The target is the Activator of Hsp90 ATPase homologue 1/2-like C-terminal domain-containing protein from Actinomycetes.

Target sequence: MNRLLGSVRTVEGKAVVRMEDVYGTDIDDLWSALIDPDRLARWVARVDGDLRLGGMFEASFTSGWEGPGRVDVCEPPHRLLVTMSPGQDDSTVIEVELTPVGDETRMVLEERGLPIEHGPGHGAGWQAHVEDLAAYLAGRPTADWHTRWTELSPAYKEDGAR

Starting minibinder sequence: SEEAFLKITAKAKDGSLTINAYVILNEKGEVARYEVIYTTPEGETTKEYPATLTLGEFIKLMKKELREIEKQGVKLRISLFR

Predicted complex (target, then binder):
Amino acid sequence: MNRLLGSVRTVEGKAVVRMEDVYGTDIDDLWSALIDPDRLARWVARVDGDLRLGGMFEASFTSGWEGPGRVDVCEPPHRLLVTMSPGQDDSTVIEVELTPVGDETRMVLEERGLPIEHGPGHGAGWQAHVEDLAAYLAGRPTADWHTRWTELSPAYKEDGAR
Amino acid sequence: SEEAFLKITAKAKDGSLTINAYVILNEKGEVARYEVIYTTPEGETTKEYPATLTLGEFIKLMKKELREIEKQGVKLRISLFR
Repeated sequence: MNRLLGSVRTVEGKAVVRMEDVYGTDIDDLWSALIDPDRLARWVARVDGDLRLGGMFEASFTSGWEGPGRVDVCEPPHRLLVTMSPGQDDSTVIEVELTPVGDETRMVLEERGLPIEHGPGHGAGWQAHVEDLAAYLAGRPTADWHTRWTELSPAYKEDGAR
Repeated sequence: SEEAFLKITAKAKDGSLTINAYVILNEKGEVARYEVIYTTPEGETTKEYPATLTLGEFIKLMKKELREIEKQGVKLRISLFR
């Protein structure tokens, strides 16, 4: 998979990273991959705590990021919105929306509120995570996230001016 | 023809210290080294780490250093890619 799945843009002085792709599974299965801690650990992060609406959790991402989150919207199987680092100056919002496409599912993921200088790195990072998701759902081994991040970073640095 | 990619930023809330950690990629897109720039009101200091460290190992090393700084009473705002 050599194409960019996402883009980086600027909104009110902050970066927004958007990812979009279609996954070879139904919406209920993909939803489960977003909210079941055992499944999240297979593609993006170990999570401990409460993933229900209003819940607080601690996450340890494959990238090495660790920190708290709070579930602010949970509308199964279509929409999840979480605030990362709630109550801190550097908090961000991650929103995921799922839509059926035949027997498959479209996922749009956005992270908003990022420092502008971190936009390209988050773009590369989110693509590496969602590539792991696609591999996991297909029964294929996930990649080395750090290796994919370095491979993708130049393209997101150039694309981040959109 | 090397490119620097910012991976970690940490800023003391009182302005006494900024730490920017970069991954330096060569023309082939491979890690050539890591550079960490420490900025204080008195100037900058750069520390380099070799490509024999994996990116994951570099991140662990930086997280350990940042935790040690916070233990010394410095309140840091830390940004690291998810």

Every structure described here, and every gain, loss or lack of change in binding, is a computed estimate rather than a measurement.

The first mutant changes the binder's Arg82 to Pro, and by the model's reckoning it binds about as well as the starting design, which serves as the template (the best design so far). Arg82, the binder's last residue, lies against target Phe61, Trp65 and Met84, forms a salt bridge with Glu111, and hydrogen-bonds to Thr92 and, through its backbone, to Ser63 and His129. Proline trades all this for packing on target His122 and Trp145, and contacts shift elsewhere too. The contacts do not explain why so much can go at no apparent cost.

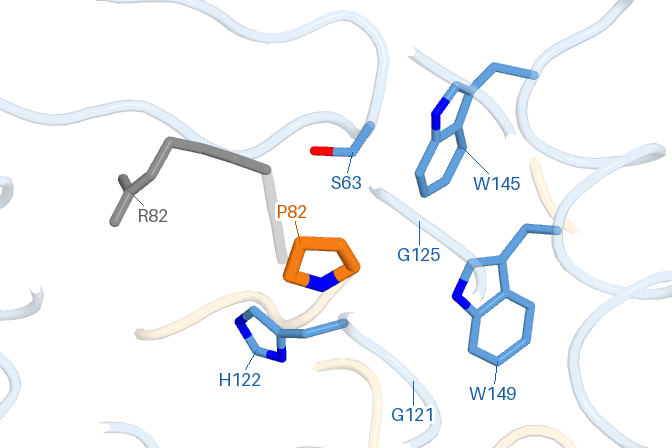
Arg82 to Pro, with the old binder laid onto the new pose, shows the old side chain in gray, the new one in orange and target residues including Ser63, His122 and Trp145 in blue. In every panel, a dashed line is a polar contact in that particular model; the discussion ignores those that don't recur across predictions.

Should the binder carry Thr9 to Lys, its affinity is predicted to hold steady. This first-strand position gives up a hydrogen bond to target His118 and gains a salt bridge with neighboring Glu117, plausibly an even exchange of polar contacts.

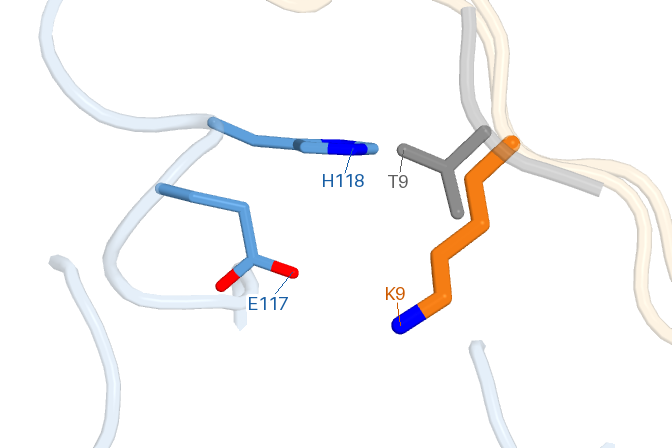
Thr9 to Lys is shown beside target Glu117 and His118.

Arg77 to Ala, in the binder's fifth strand, neither helps nor hurts computed binding. Arginine rests on target Asp89 and Asp90 and pairs its charge with Asp89, while alanine makes no lasting contact. That salt bridge seems to contribute little, perhaps because water competes for both charges.

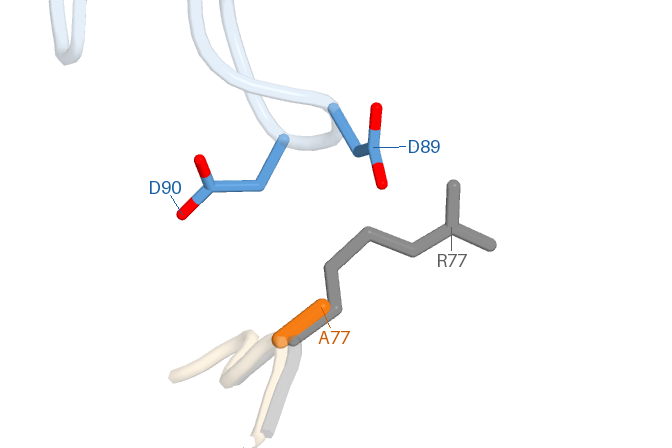
Arg77 to Ala is shown with target Asp89 and Asp90.

As modelled, the Arg82 to Val mutant is about as good a binder as the template. Valine replaces the arginine's network with packing against target His122 and Gly125. Among other shifts, binder Phe81 loses its backbone hydrogen bond to target Ser63, while binder Arg77 and Ser79 gain polar contacts with target Asp90, which may compensate.

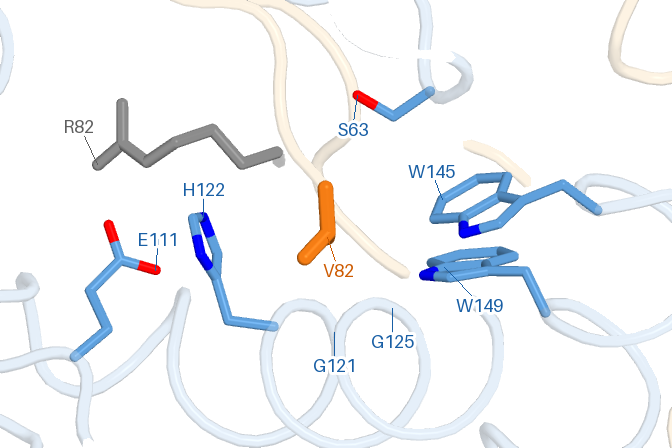
Arg82 to Val appears among target residues including Glu111, His122 and Gly125.

If the binder takes Thr9 to Asn, its expected affinity stays much the same. The hydrogen bond to target His118 disappears and asparagine finds no stable partner, although binder Leu80 picks up target Gly64. The threonine's bond appears dispensable in this template.

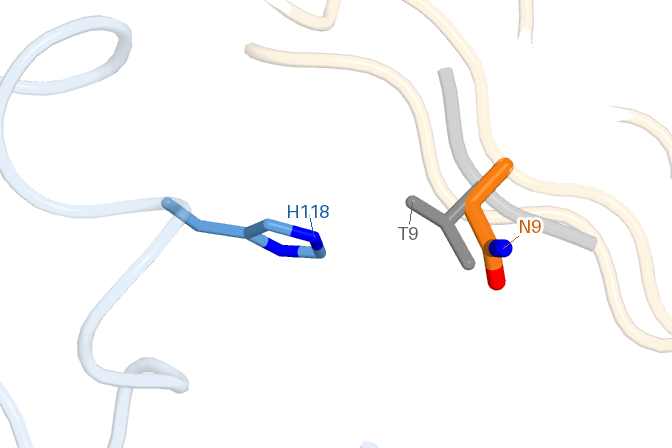
Thr9 to Asn is shown next to target His118.

When evaluated, Arg77 to Met leaves predicted binding about where it was. Methionine keeps much of the arginine's length but has no charge, and it only grazes target Asp89. Like alanine, it suggests that this acidic target loop offers little to position 77.

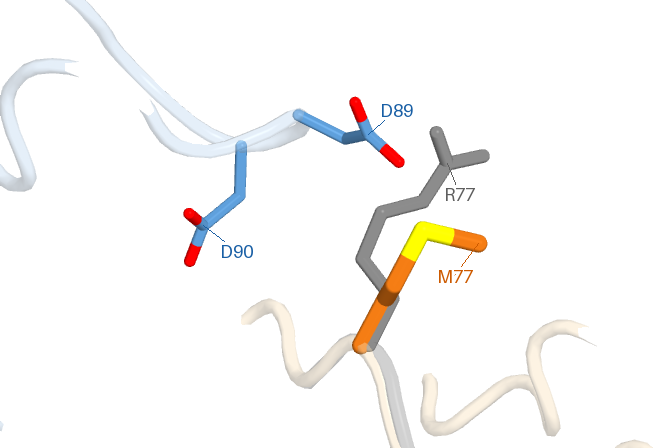
Arg77 to Met is shown near target Asp89 and Asp90.

By the model's estimate, the Phe81 to Ile mutant is a far stronger binder than the template. In the binder's terminal loop, both residues pack against target His118, Gly121, His122 and Trp149 and make a backbone hydrogen bond to Ser63. The partners are unchanged, so they do not explain the gain; the smaller, branched side chain may simply fit better among the target's rings. This mutant becomes the template.

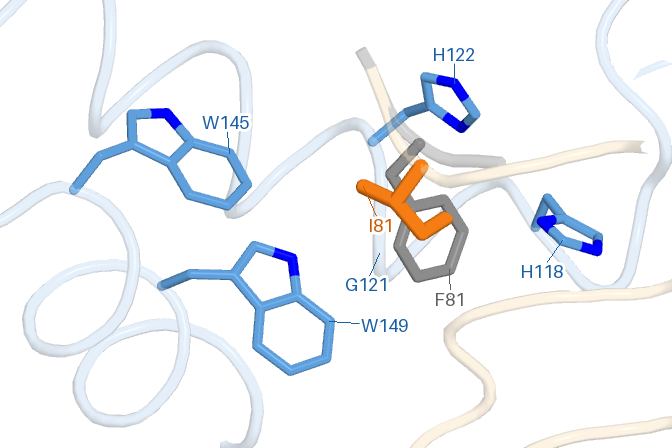
Phe81 to Ile is shown among target His118, Gly121, His122, Trp145 and Trp149.

Should this new template carry Arg82 to Pro, its affinity is predicted to fall sharply. The arginine's network, which now includes a backbone hydrogen bond to target His122, gives way to packing on His122 alone. Binder Leu6 also lets go of target Glu117 and His118, and binder Thr9 loses its bond to His118. The same edit is neutral alongside Phe81, which suggests that the arginine pays off only once its neighbor fits well.

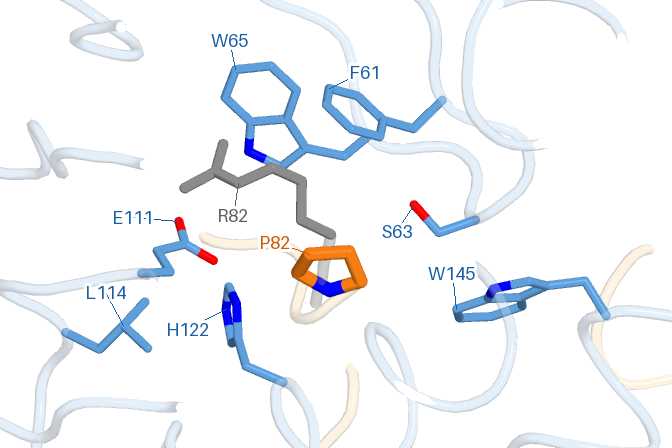
Arg82 to Pro appears with target residues including Phe61, Trp65, Glu111 and His122.

Ile59 to Val, in the binder's first helix, neither aids nor harms modelled binding. Either side chain only brushes target Ser63 and His146, so trimming a carbon probably takes little from the interface.

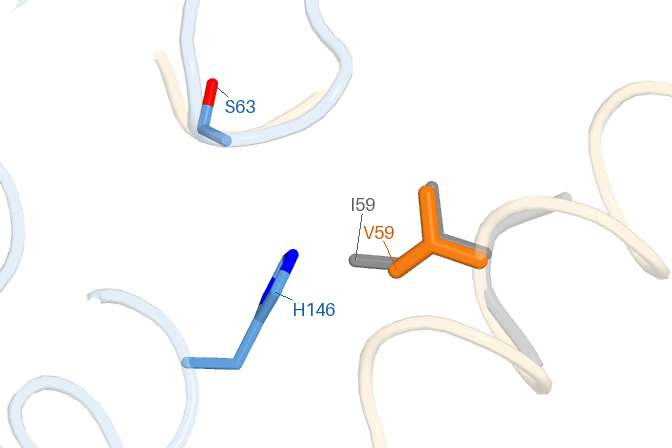
Ile59 to Val is shown with target Ser63 and His146.

The model rates the Ala4 to Asp mutant about as good a binder as the template. This first-strand residue keeps its backbone hydrogen bond to target Lys157 and adds a salt bridge to the same lysine. The attraction may be offset by the cost of drawing charged groups out of water.

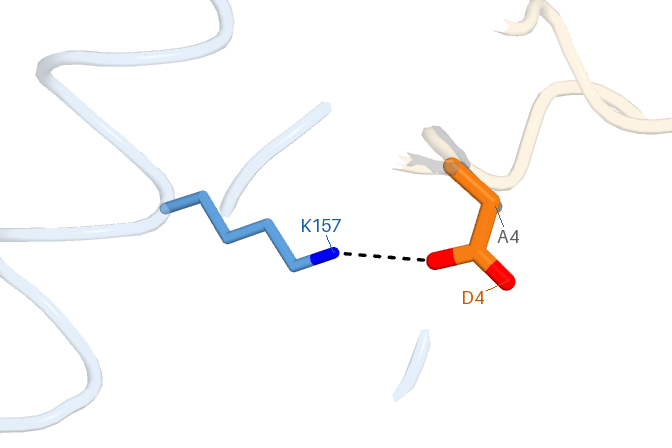
Ala4 to Asp is shown beside target Lys157.

With Val31 to Thr in a binder loop, affinity is expected to hold steady. The two side chains are similar in shape, and each only skims target Thr150, so the added hydroxyl gains no hydrogen bond to the target. Binder Leu80 again picks up target Gly64, with no evident benefit.

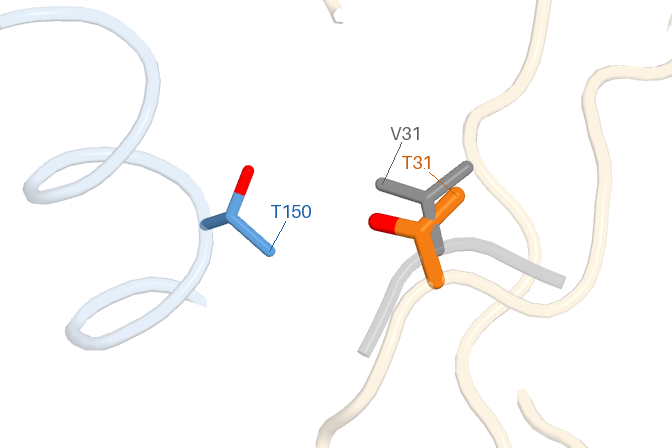
Val31 to Thr is shown near target Thr150.

Evaluated next, Arg82 to Phe badly hurts predicted binding. The ring settles against target Phe61, Ser63, Trp65, His122, Gly125, Trp126 and His129, but it cannot reproduce the salt bridge with Glu111 or the hydrogen bond to Thr92. Its backbone bonds now go to target His122 and Trp149, and binder Leu6 and Thr9 lose their hold around target His118. Broad aromatic packing seems a poor substitute for the arginine's polar contacts.

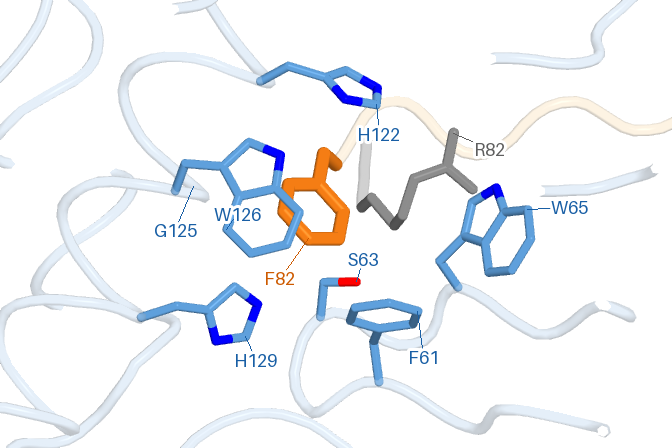
Arg82 to Phe appears among target residues including Phe61, Trp65, Trp126 and His129.

By the model's reckoning, the Arg82 to Ile mutant is a far weaker binder than the template. Isoleucine keeps the backbone hydrogen bonds to target Ser63 and His129 and the packing on Phe61 and Trp65, and the binder's first strand keeps its contacts. Like proline and phenylalanine, however, it loses target Glu111, Thr92 and Met84. That shared loss points to the arginine's reach and charged tip as what matters.

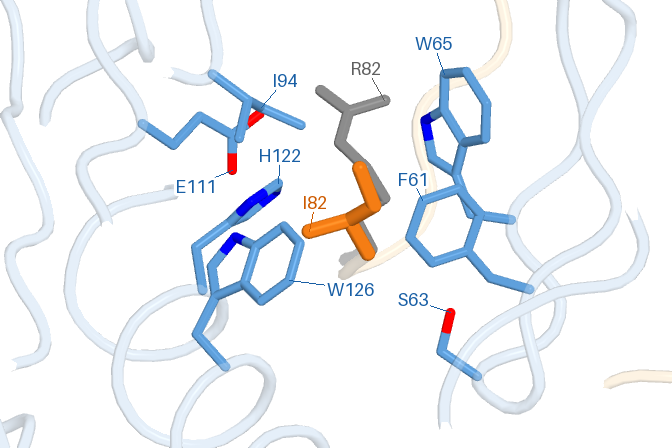
Arg82 to Ile is shown with target residues including Phe61, Ser63, Trp65 and Glu111.

If the binder carries Ile81 to His, its computed affinity drops steeply. Histidine gains a hydrogen bond to target His122 but no longer packs against Trp149, while binder Leu6 loses target Glu117 and binder Thr9 loses its bond to target His118. Both phenylalanine and histidine fare much worse than isoleucine, so this site may prefer an aliphatic side chain to a flat ring.

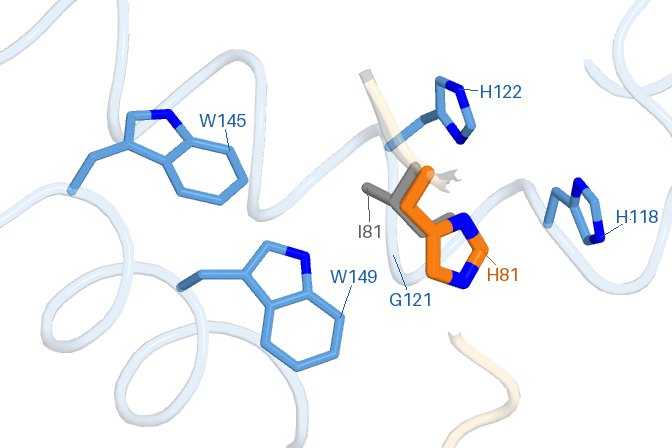
Ile81 to His is shown among target His118, Gly121, His122, Trp145 and Trp149.

Leu80 to Met, in the binder's fifth strand, helps predicted binding. Leucine lies against target Trp65, and methionine covers both Trp65 and Gly64. Its flexible, unbranched chain may follow the target strand more closely, and sulfur often sits well against aromatic rings. The Gly64 contact alone is an unlikely explanation, since leucine makes it in several mutants that do not improve. Met80 joins Ile81 in the template.

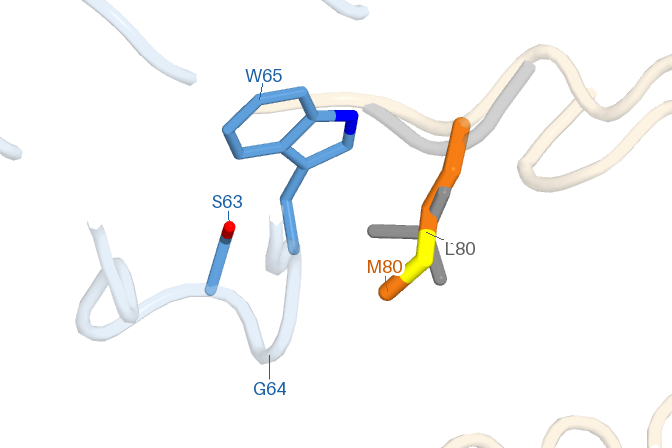
Leu80 to Met is shown beside target Ser63, Gly64 and Trp65.

As the model has it, the Lys7 to Val mutant is a stronger binder than the template. Both residues touch target Trp149, but valine favors a strand backbone and offers the ring a compact, uncharged surface, which may account for the gain. Nearby, binder Phe5 reaches target Trp149, and binder Met80 trades target Gly64 for a backbone hydrogen bond to His122. Binder Ile81 gains target Trp145 while giving up His118 and its bond to Ser63. Val7 is carried forward in the template.

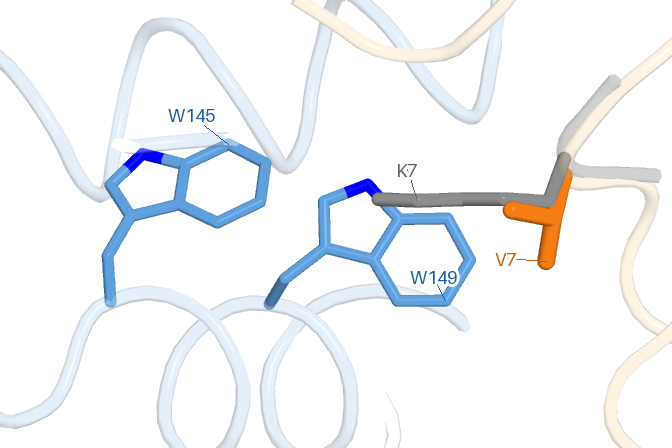
Lys7 to Val is shown with target Trp145 and Trp149.

Should the binder carry Gly56 to Ser in its first helix, its predicted affinity stays level. Glycine scarcely reaches target His146, whereas serine rests against it. The added surface is presumably too small to matter.

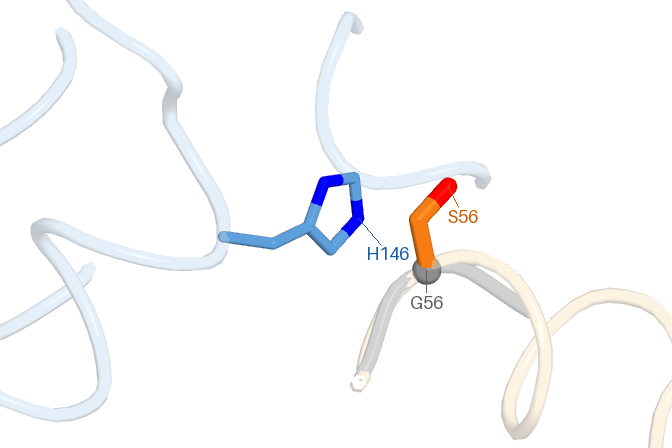
Gly56 to Ser is shown next to target His146.

Phe5 to Leu, in the binder's first strand, neither helps nor hurts computed binding. Phenylalanine spans target Trp149, Ser153, Pro154 and Lys157, while leucine keeps only Trp149 and Ser153. Binder Glu3 shifts its packing from target Lys157 to Pro154, and binder Val23 and Leu25 lose target Trp149 and Pro154, respectively. This patch seems to tolerate a smaller hydrophobic residue, and the template keeps Phe5.

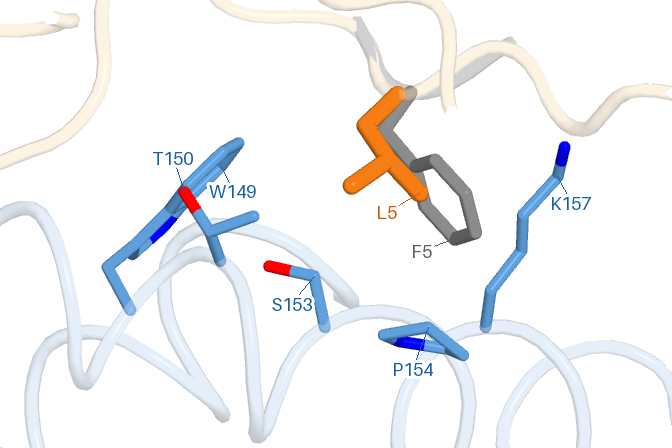
Phe5 to Leu is shown along target Trp149, Thr150, Ser153, Pro154 and Lys157.

The best design of the series combines Phe81 to Ile, Leu80 to Met and Lys7 to Val. It is predicted to bind far better than the starting design, and its interface is modelled with confidence.

Final sequence: SEEAFLVITAKAKDGSLTINAYVILNEKGEVARYEVIYTTPEGETTKEYPATLTLGEFIKLMKKELREIEKQGVKLRISMIR

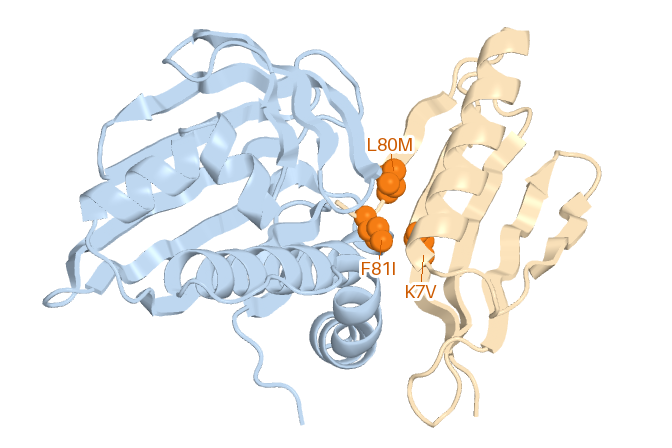
The whole final complex is shown with the target in pale blue, the binder in pale orange and the side chains that differ from the start as orange spheres.

The predictions favor a binder anchored by its last three residues. Position 81 does best with isoleucine, a branched aliphatic side chain set against target Gly121, Trp145 and Trp149; the rings of phenylalanine and histidine are best avoided. With Ile81 in place, position 82 calls for arginine, which passes target Phe61, Trp65 and Met84 to reach Thr92 and Glu111. Proline, phenylalanine and isoleucine all carry a large predicted cost there, so the tolerance seen in the starting design is a poor guide. Position 80 does better with methionine than leucine against target Trp65. On the first strand, position 7 favors valine over lysine beside target Trp149, a ring that binder Phe5, Val23, Leu55 and Ile81 also cover.

Elsewhere the predictions are permissive. The edits tried at binder positions 4, 5, 9, 31, 56, 59 and 77 make little difference, although 9 and 77 are tested only alongside Phe81. New salt bridges to target Glu117 or Lys157 bring no predicted gain, and a longer list of contacts is no assurance of one. What the predictions favor is well-fitted nonpolar packing around the target's tryptophans, with a terminal arginine paired to target Glu111.